The target was a NIPSNAP domain-containing protein from Lactobacillaceae. Its site spanned strands, helices and neighbouring loops, and the binder was a 76-residue minibinder with two main helices.

Target sequence: MTIELEGFAVKPDKLTVAHEWLAFLREHTAAVNQTLVPEHLSREQIFSVTIGSRLYLCWYSDAFAPAEQAVTASRDPIDQQHVRYWNECIDESVPSLKFNLENSFVNPNID

Starting binder: NEELEYLRMLRRYLRFIFDRVIRRVAKYDSADDGDPNAAFASEAEKQRAVDALERLRDAEMARLDAEIAELERELQ

Predicted starting complex, target first:
């Protein structure tokens, strides 16, 4: 099990497009869920946070096994649209926010 | 033209995804560190997984570069 959380800055003039992107992913939940299978992820969640005047989209992932081979995201129209949103919205010139998992506690009575 | 622009976006995106996955795998624990829950039996096994991912990344980047170059020639 490996938990990752990383936040990516949104370009200041693309806030509306970023919200459209999030809605697009919700509208295609079944297809997005299928992308987790080859990535060996048990869960992926997207958070947003505003720090100063900058919006960040933050990906939380929980991997249940290490990936032995990467699976590309380029197979279908939904992946293509995800790539277009990423390129339009994400400001790669701003360093990402990398979070360290310091502690993890689980309720022993929940599956 | 639209196809060429998409391939350039895809190349940039996939490079980012591969590099992120590689960084994640490189941070996994191995049993050499004494962790009984380690994802890899040894540091050598982890390094082999990282190397394999780097090779796959490089192959995919080369394939995309060839497709981009071919389309650039056809459009010129």

All structures and changes in binding were computed, and none was measured. Each step made one or more replacements in the running best binder.

Versus the starting design, R12K was predicted to bind about equally well. In the binder's first helix, R12 had hydrogen-bonded to target N87 and formed a salt bridge with target E92, whereas lysine only grazed both. Keeping the positive charge may have been enough. The starting design remained the running best.

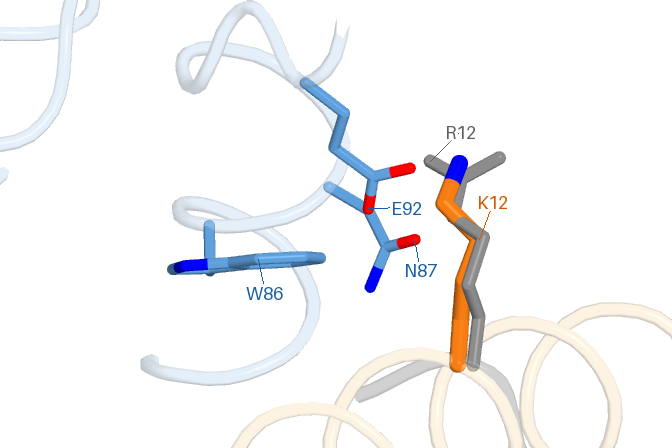
R12K near target W86, N87 and E92, with the old side chain gray, the new one orange and target residues blue. Here and below, any dashes link polar atoms that lie close in one sampled model; the description keeps to bonds found in a majority of the models.

Y6Q with F18Y was expected to leave the binder less able to bind the target. Both sat in the first helix, where Y6 had rested against target Q80, V83 and R84, and F18 against target A70. The variant could not be placed reliably, so its contacts offered no explanation, and the pair was dropped.

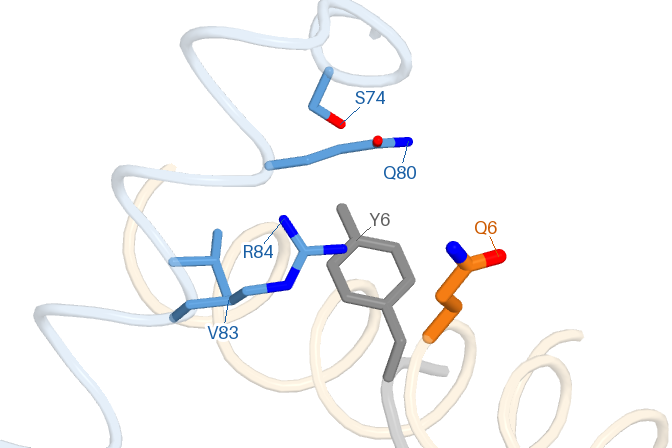
Y6Q beside target S74, Q80, V83 and R84.

In the next step, Y6Q with M9Q rendered the binder less sticky in the prediction. Binder M9, about a turn from Y6, had lain against target R84 and N87. No dependable pose emerged, though two polar amides plausibly covered this helical patch less well than a ring and a methionine. Neither was kept.

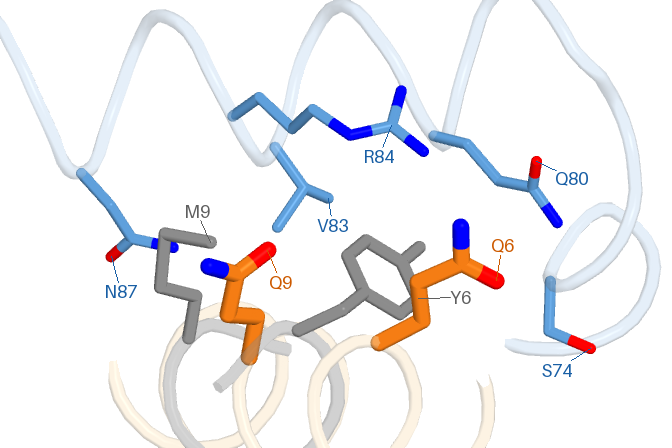
Y6Q and M9Q near target Q80, V83, R84 and N87.

Versus the running best, Y28F was predicted to bind far better. In the loop after the binder's first helix, tyrosine had touched target T2 and P66. Phenylalanine added target M1, A63, F64 and A65, while binder R24 gained a salt bridge to target E39 and packing against target L41 and A63. Losing the hydroxyl, which is costly to bury unpaired, probably let the ring settle more closely. Y28F was carried forward.

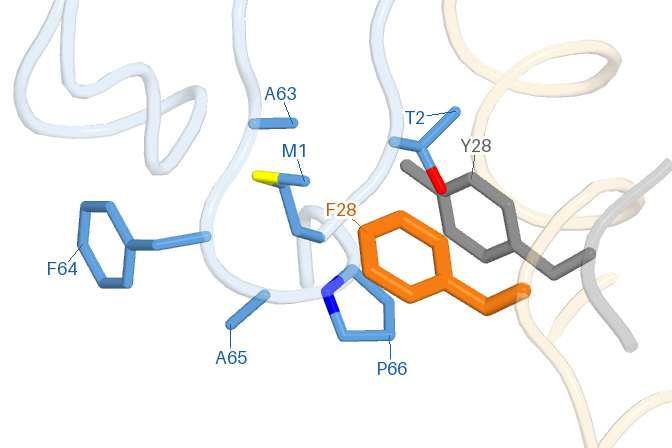
Y28F among target M1, T2 and A63 to P66.

The F28E variant was expected to be far less able to bind, and was discarded. It exchanged the ring nestled between the target's N-terminus and its A63 to P66 stretch for a carboxylate. No reliable pose was found, but a charge likely suited this largely nonpolar pocket poorly.

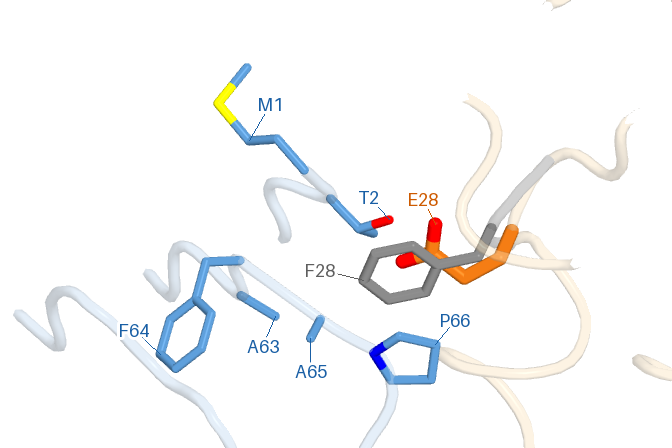
F28E laid onto the earlier design's pose, with target M1, T2 and A63 to P66.

As modelled, R12L made the binder less sticky and was not kept. Arginine's hydrogen bond to target N87 disappeared, leucine found no lasting contact, and binder R63 came near the like charge of target R75. Since lysine had been tolerated, position 12 seemed to prefer a long, positive side chain.

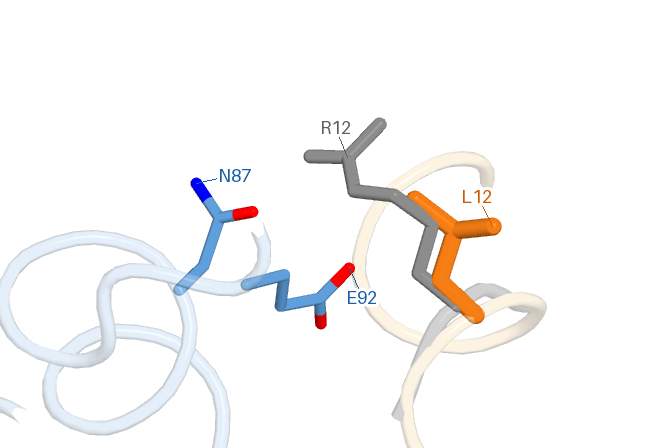
R12L beside target N87 and E92.

Against the running best, M9Y with Y13T was predicted to bind far worse. Binder Y13 had hydrogen-bonded to target H82 and leaned on H82, V83 and W86, next to the patch covered by binder M9. Threonine may have been too short, or the new tyrosine too bulky, but the variant had no trustworthy pose and neither replacement was tested alone. Both were dropped.

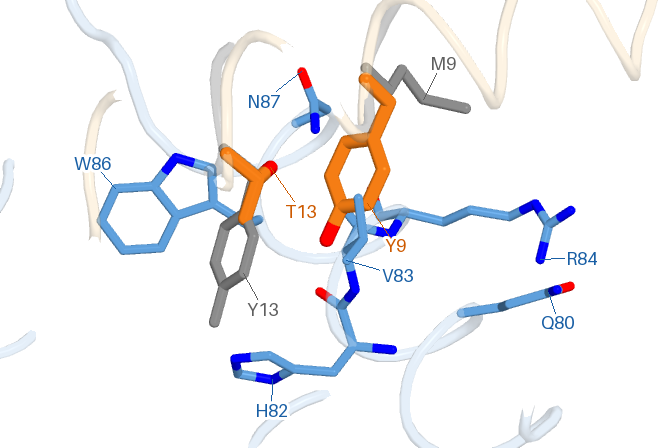
M9Y and Y13T laid onto the earlier design's pose, with target H82, V83, R84, W86 and N87.

I17Q with A52R was expected to leave the binder better able to bind. In the first helix, I17 had packed against target V71, while glutamine only brushed target W86. In the second, A52 had lacked a steady partner, while arginine hydrogen-bonded to the backbone of target E68. Arginine's reach may have helped, although the credit belonged to the pair, which entered the running best.

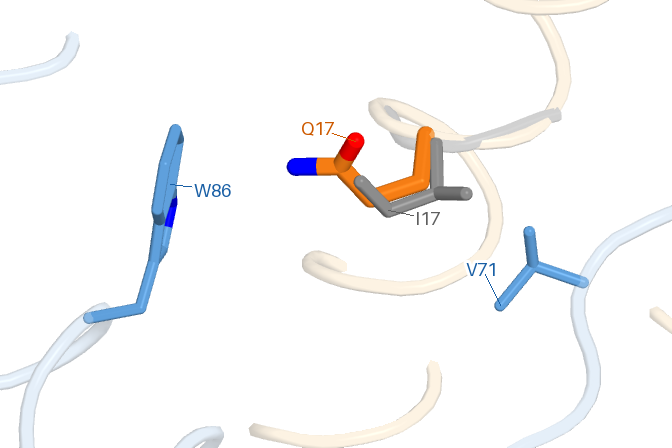
I17Q near target V71 and W86.

In the following step, M9E with L14R lowered the computed stickiness. Binder position 9 kept its contact with target N87 but lost target R84. Binder L14 had covered target V71, T72 and A73; arginine instead bonded to the T72 backbone and formed a salt bridge with target D79. The new polar contacts apparently did not repay the lost packing, and the pair was set aside.

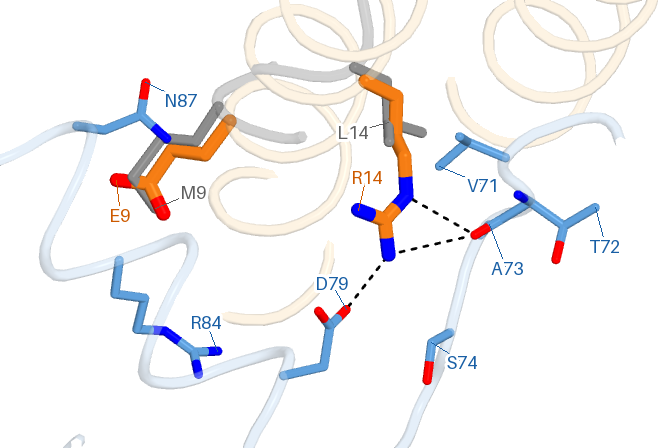
M9E and L14R with target V71, T72, A73, D79, R84 and N87.

Versus the running best, F28V was predicted to bind far worse and was rejected. Valine held none of the ring's contacts, and the salt bridge from binder R24 to target E39 also vanished. A nonpolar side chain was apparently insufficient without the size to reach into the pocket.

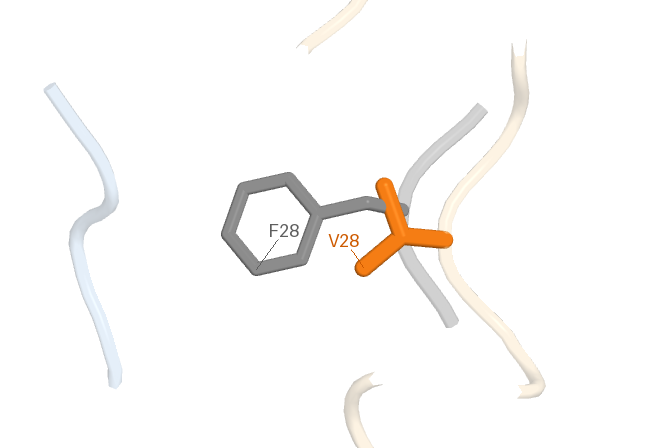
F28V with the old binder laid onto the new pose and no target residue near enough to draw.

Y6Q alone was expected to leave the binder less able to bind. Tyrosine had rested on target Q80 and V83, whereas glutamine touched and hydrogen-bonded to target R84. A hydrogen bond competing with water was probably worth less than the ring's broad surface, and Y6 stayed.

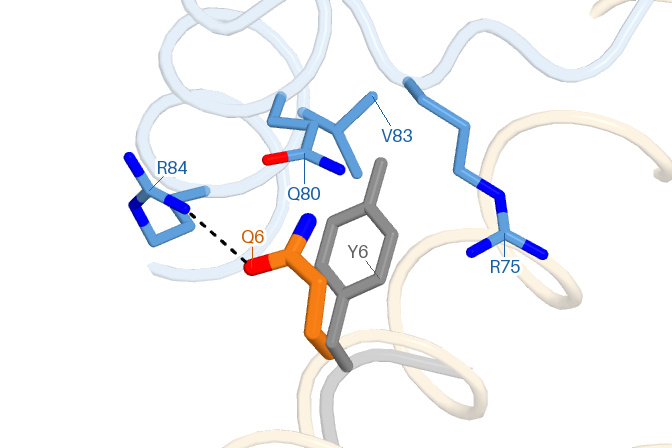
Y6Q near target R75, Q80, V83 and R84.

Together, L14I and Q17L rendered the modelled binder less sticky. Isoleucine kept target T72 and A73 but lost V71, which the new leucine only skimmed. Binder R20 also lost its salt bridge to target E6 and its contact with target F8. The altered shapes may have shifted the helix, and neither replacement was retained.

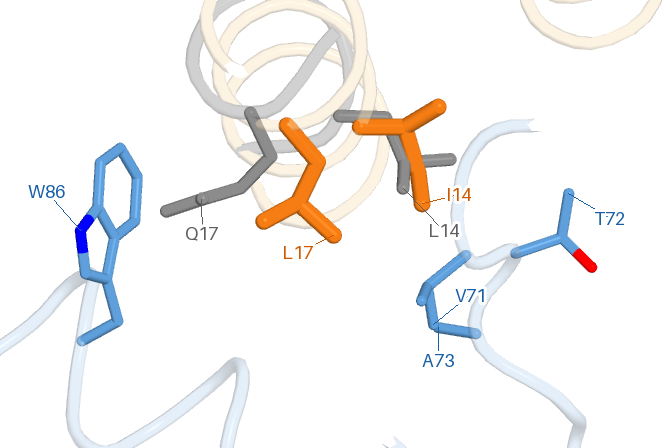
L14I and Q17L with target V71, T72, A73 and W86.

Compared with the running best, Y6S was predicted to bind worse. Serine made no persistent contact where tyrosine had met target Q80 and V83. Like glutamine, it suggested that a polar group could not stand in for the ring, so tyrosine was kept.

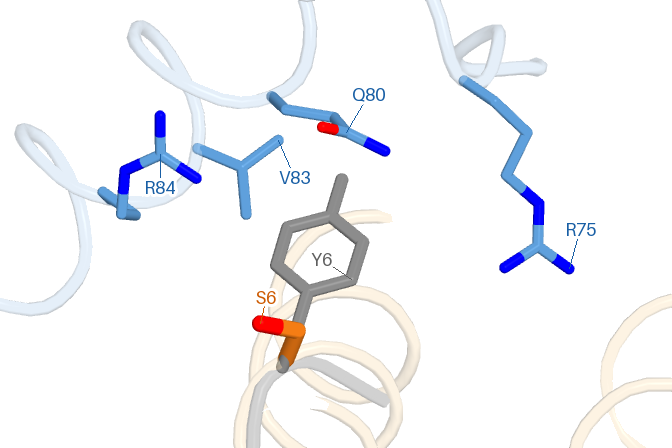
Y6S beside target R75, Q80, V83 and R84.

R24S with F40V was expected to leave the binder far less able to bind. Late in the first helix, R24 had formed salt bridges with target E4 and E39 and lain along target L41 and A63; serine reached only E4. In the binder's loop, valine lost the contact F40 had made with target P66. Either loss could have mattered, and both replacements were discarded.

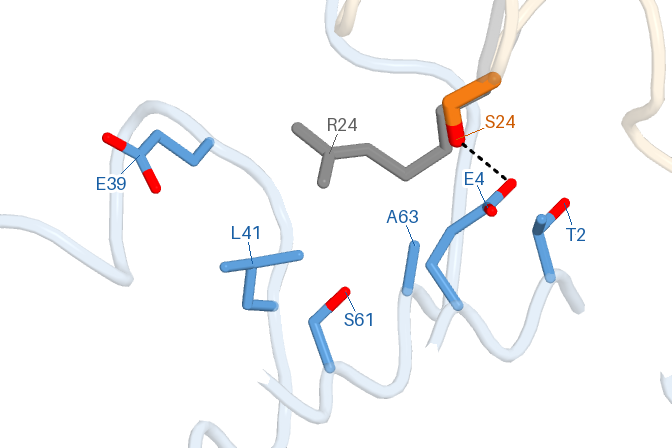
R24S among target E4, E39, L41 and A63.

In the next prediction, F16T with E60K rendered the binder stickier. Binder F16 had packed against target F8 and W86; threonine kept W86 and added a hydrogen bond to target E92, while binder R20 gained packing against target E6. Position 60, in the second helix, had no stable contact before or after. A small hydroxyl-bearing residue may have suited the nearby carboxylate, but the charge reversal could also have acted at a distance. Both were carried forward.

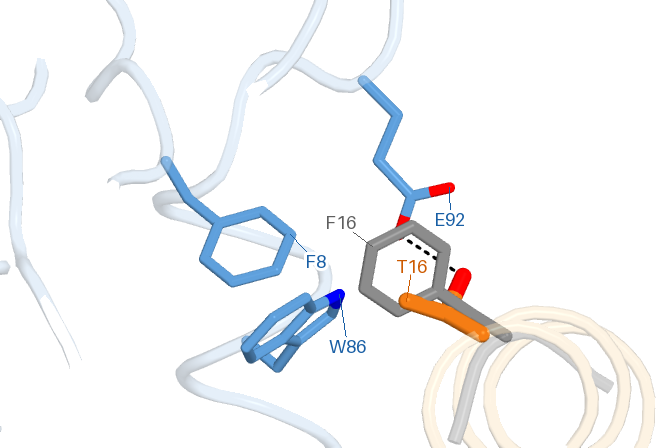
F16T near target F8, W86 and E92.

Versus the running best, F28L was predicted to bind far worse. Of the ring's partners, leucine retained only target T2, and binder R24 again lost its salt bridge to target E39. Even a sizeable aliphatic group seemed unable to replace a flat ring, so F28 remained.

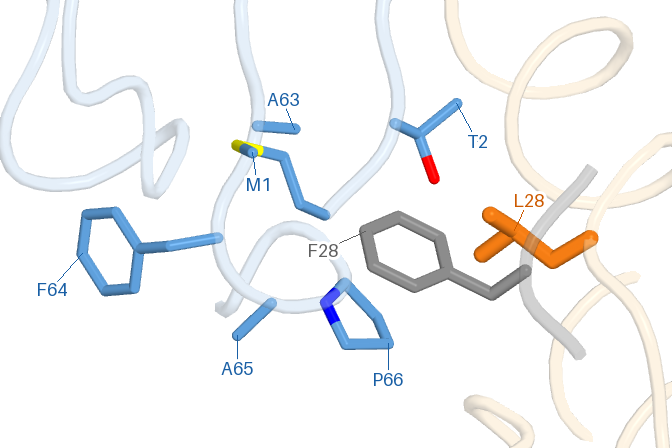
F28L with target M1, T2 and A63 to P66.

R24E with L53E was expected to leave the binder far less able to bind. Binder E24 still touched target E4 and A63 but lacked the salt bridges to target E4 and E39. Position 53, in the second helix, only grazed the target in either form. Repulsion between carboxylates was a likely cause, though it was not isolated, and the pair was dropped.

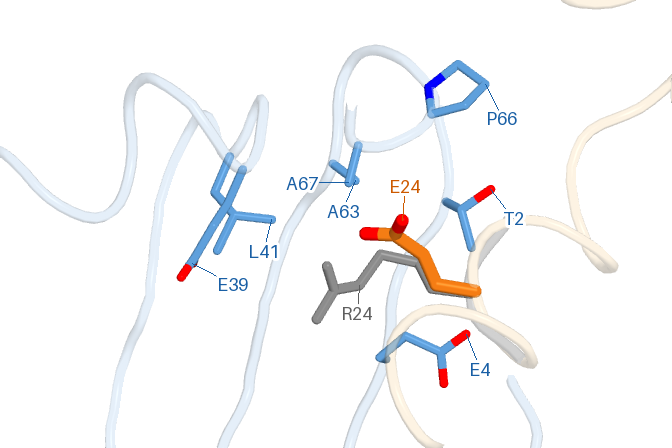
R24E among target T2, E4, E39, L41 and A63.

The overall best design carried F16T, I17Q, Y28F, A52R and E60K, and was predicted to bind far better than the start.

Final binder: NEELEYLRMLRRYLRTQFDRVIRRVAKFDSADDGDPNAAFASEAEKQRAVDRLERLRDAKMARLDAEIAELERELQ

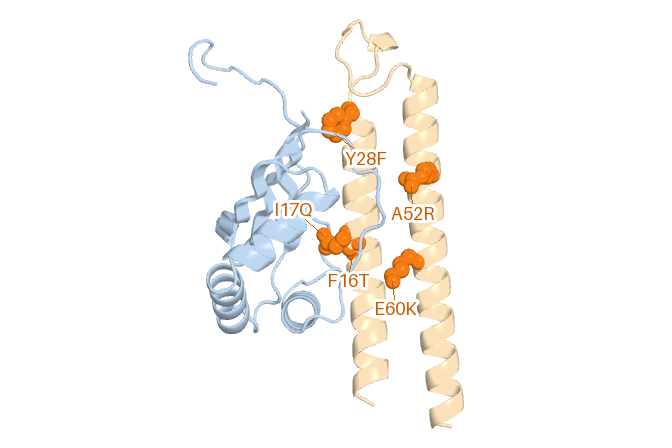
The whole final complex, with the target pale blue, the binder pale orange and side chains that differ from the start as orange spheres.

The predictions favored an interface carried by the binder's first helix and the following loop. Their clearest preference was phenylalanine at position 28, against the target's N-terminus and A63 to P66. They also favored tyrosine at 6 and a positive residue at 12. Paired replacements supported, less directly, keeping binder M9, Y13, L14 and F40 for packing, and R24 facing target E4 and E39. Binder Q17 with R52, and T16 with K60, were favored as pairs. The choices to avoid were tyrosine, aliphatic or acidic residues at 28, smaller polar residues at 6, leucine at 12, and probably a short or negative side chain at 24.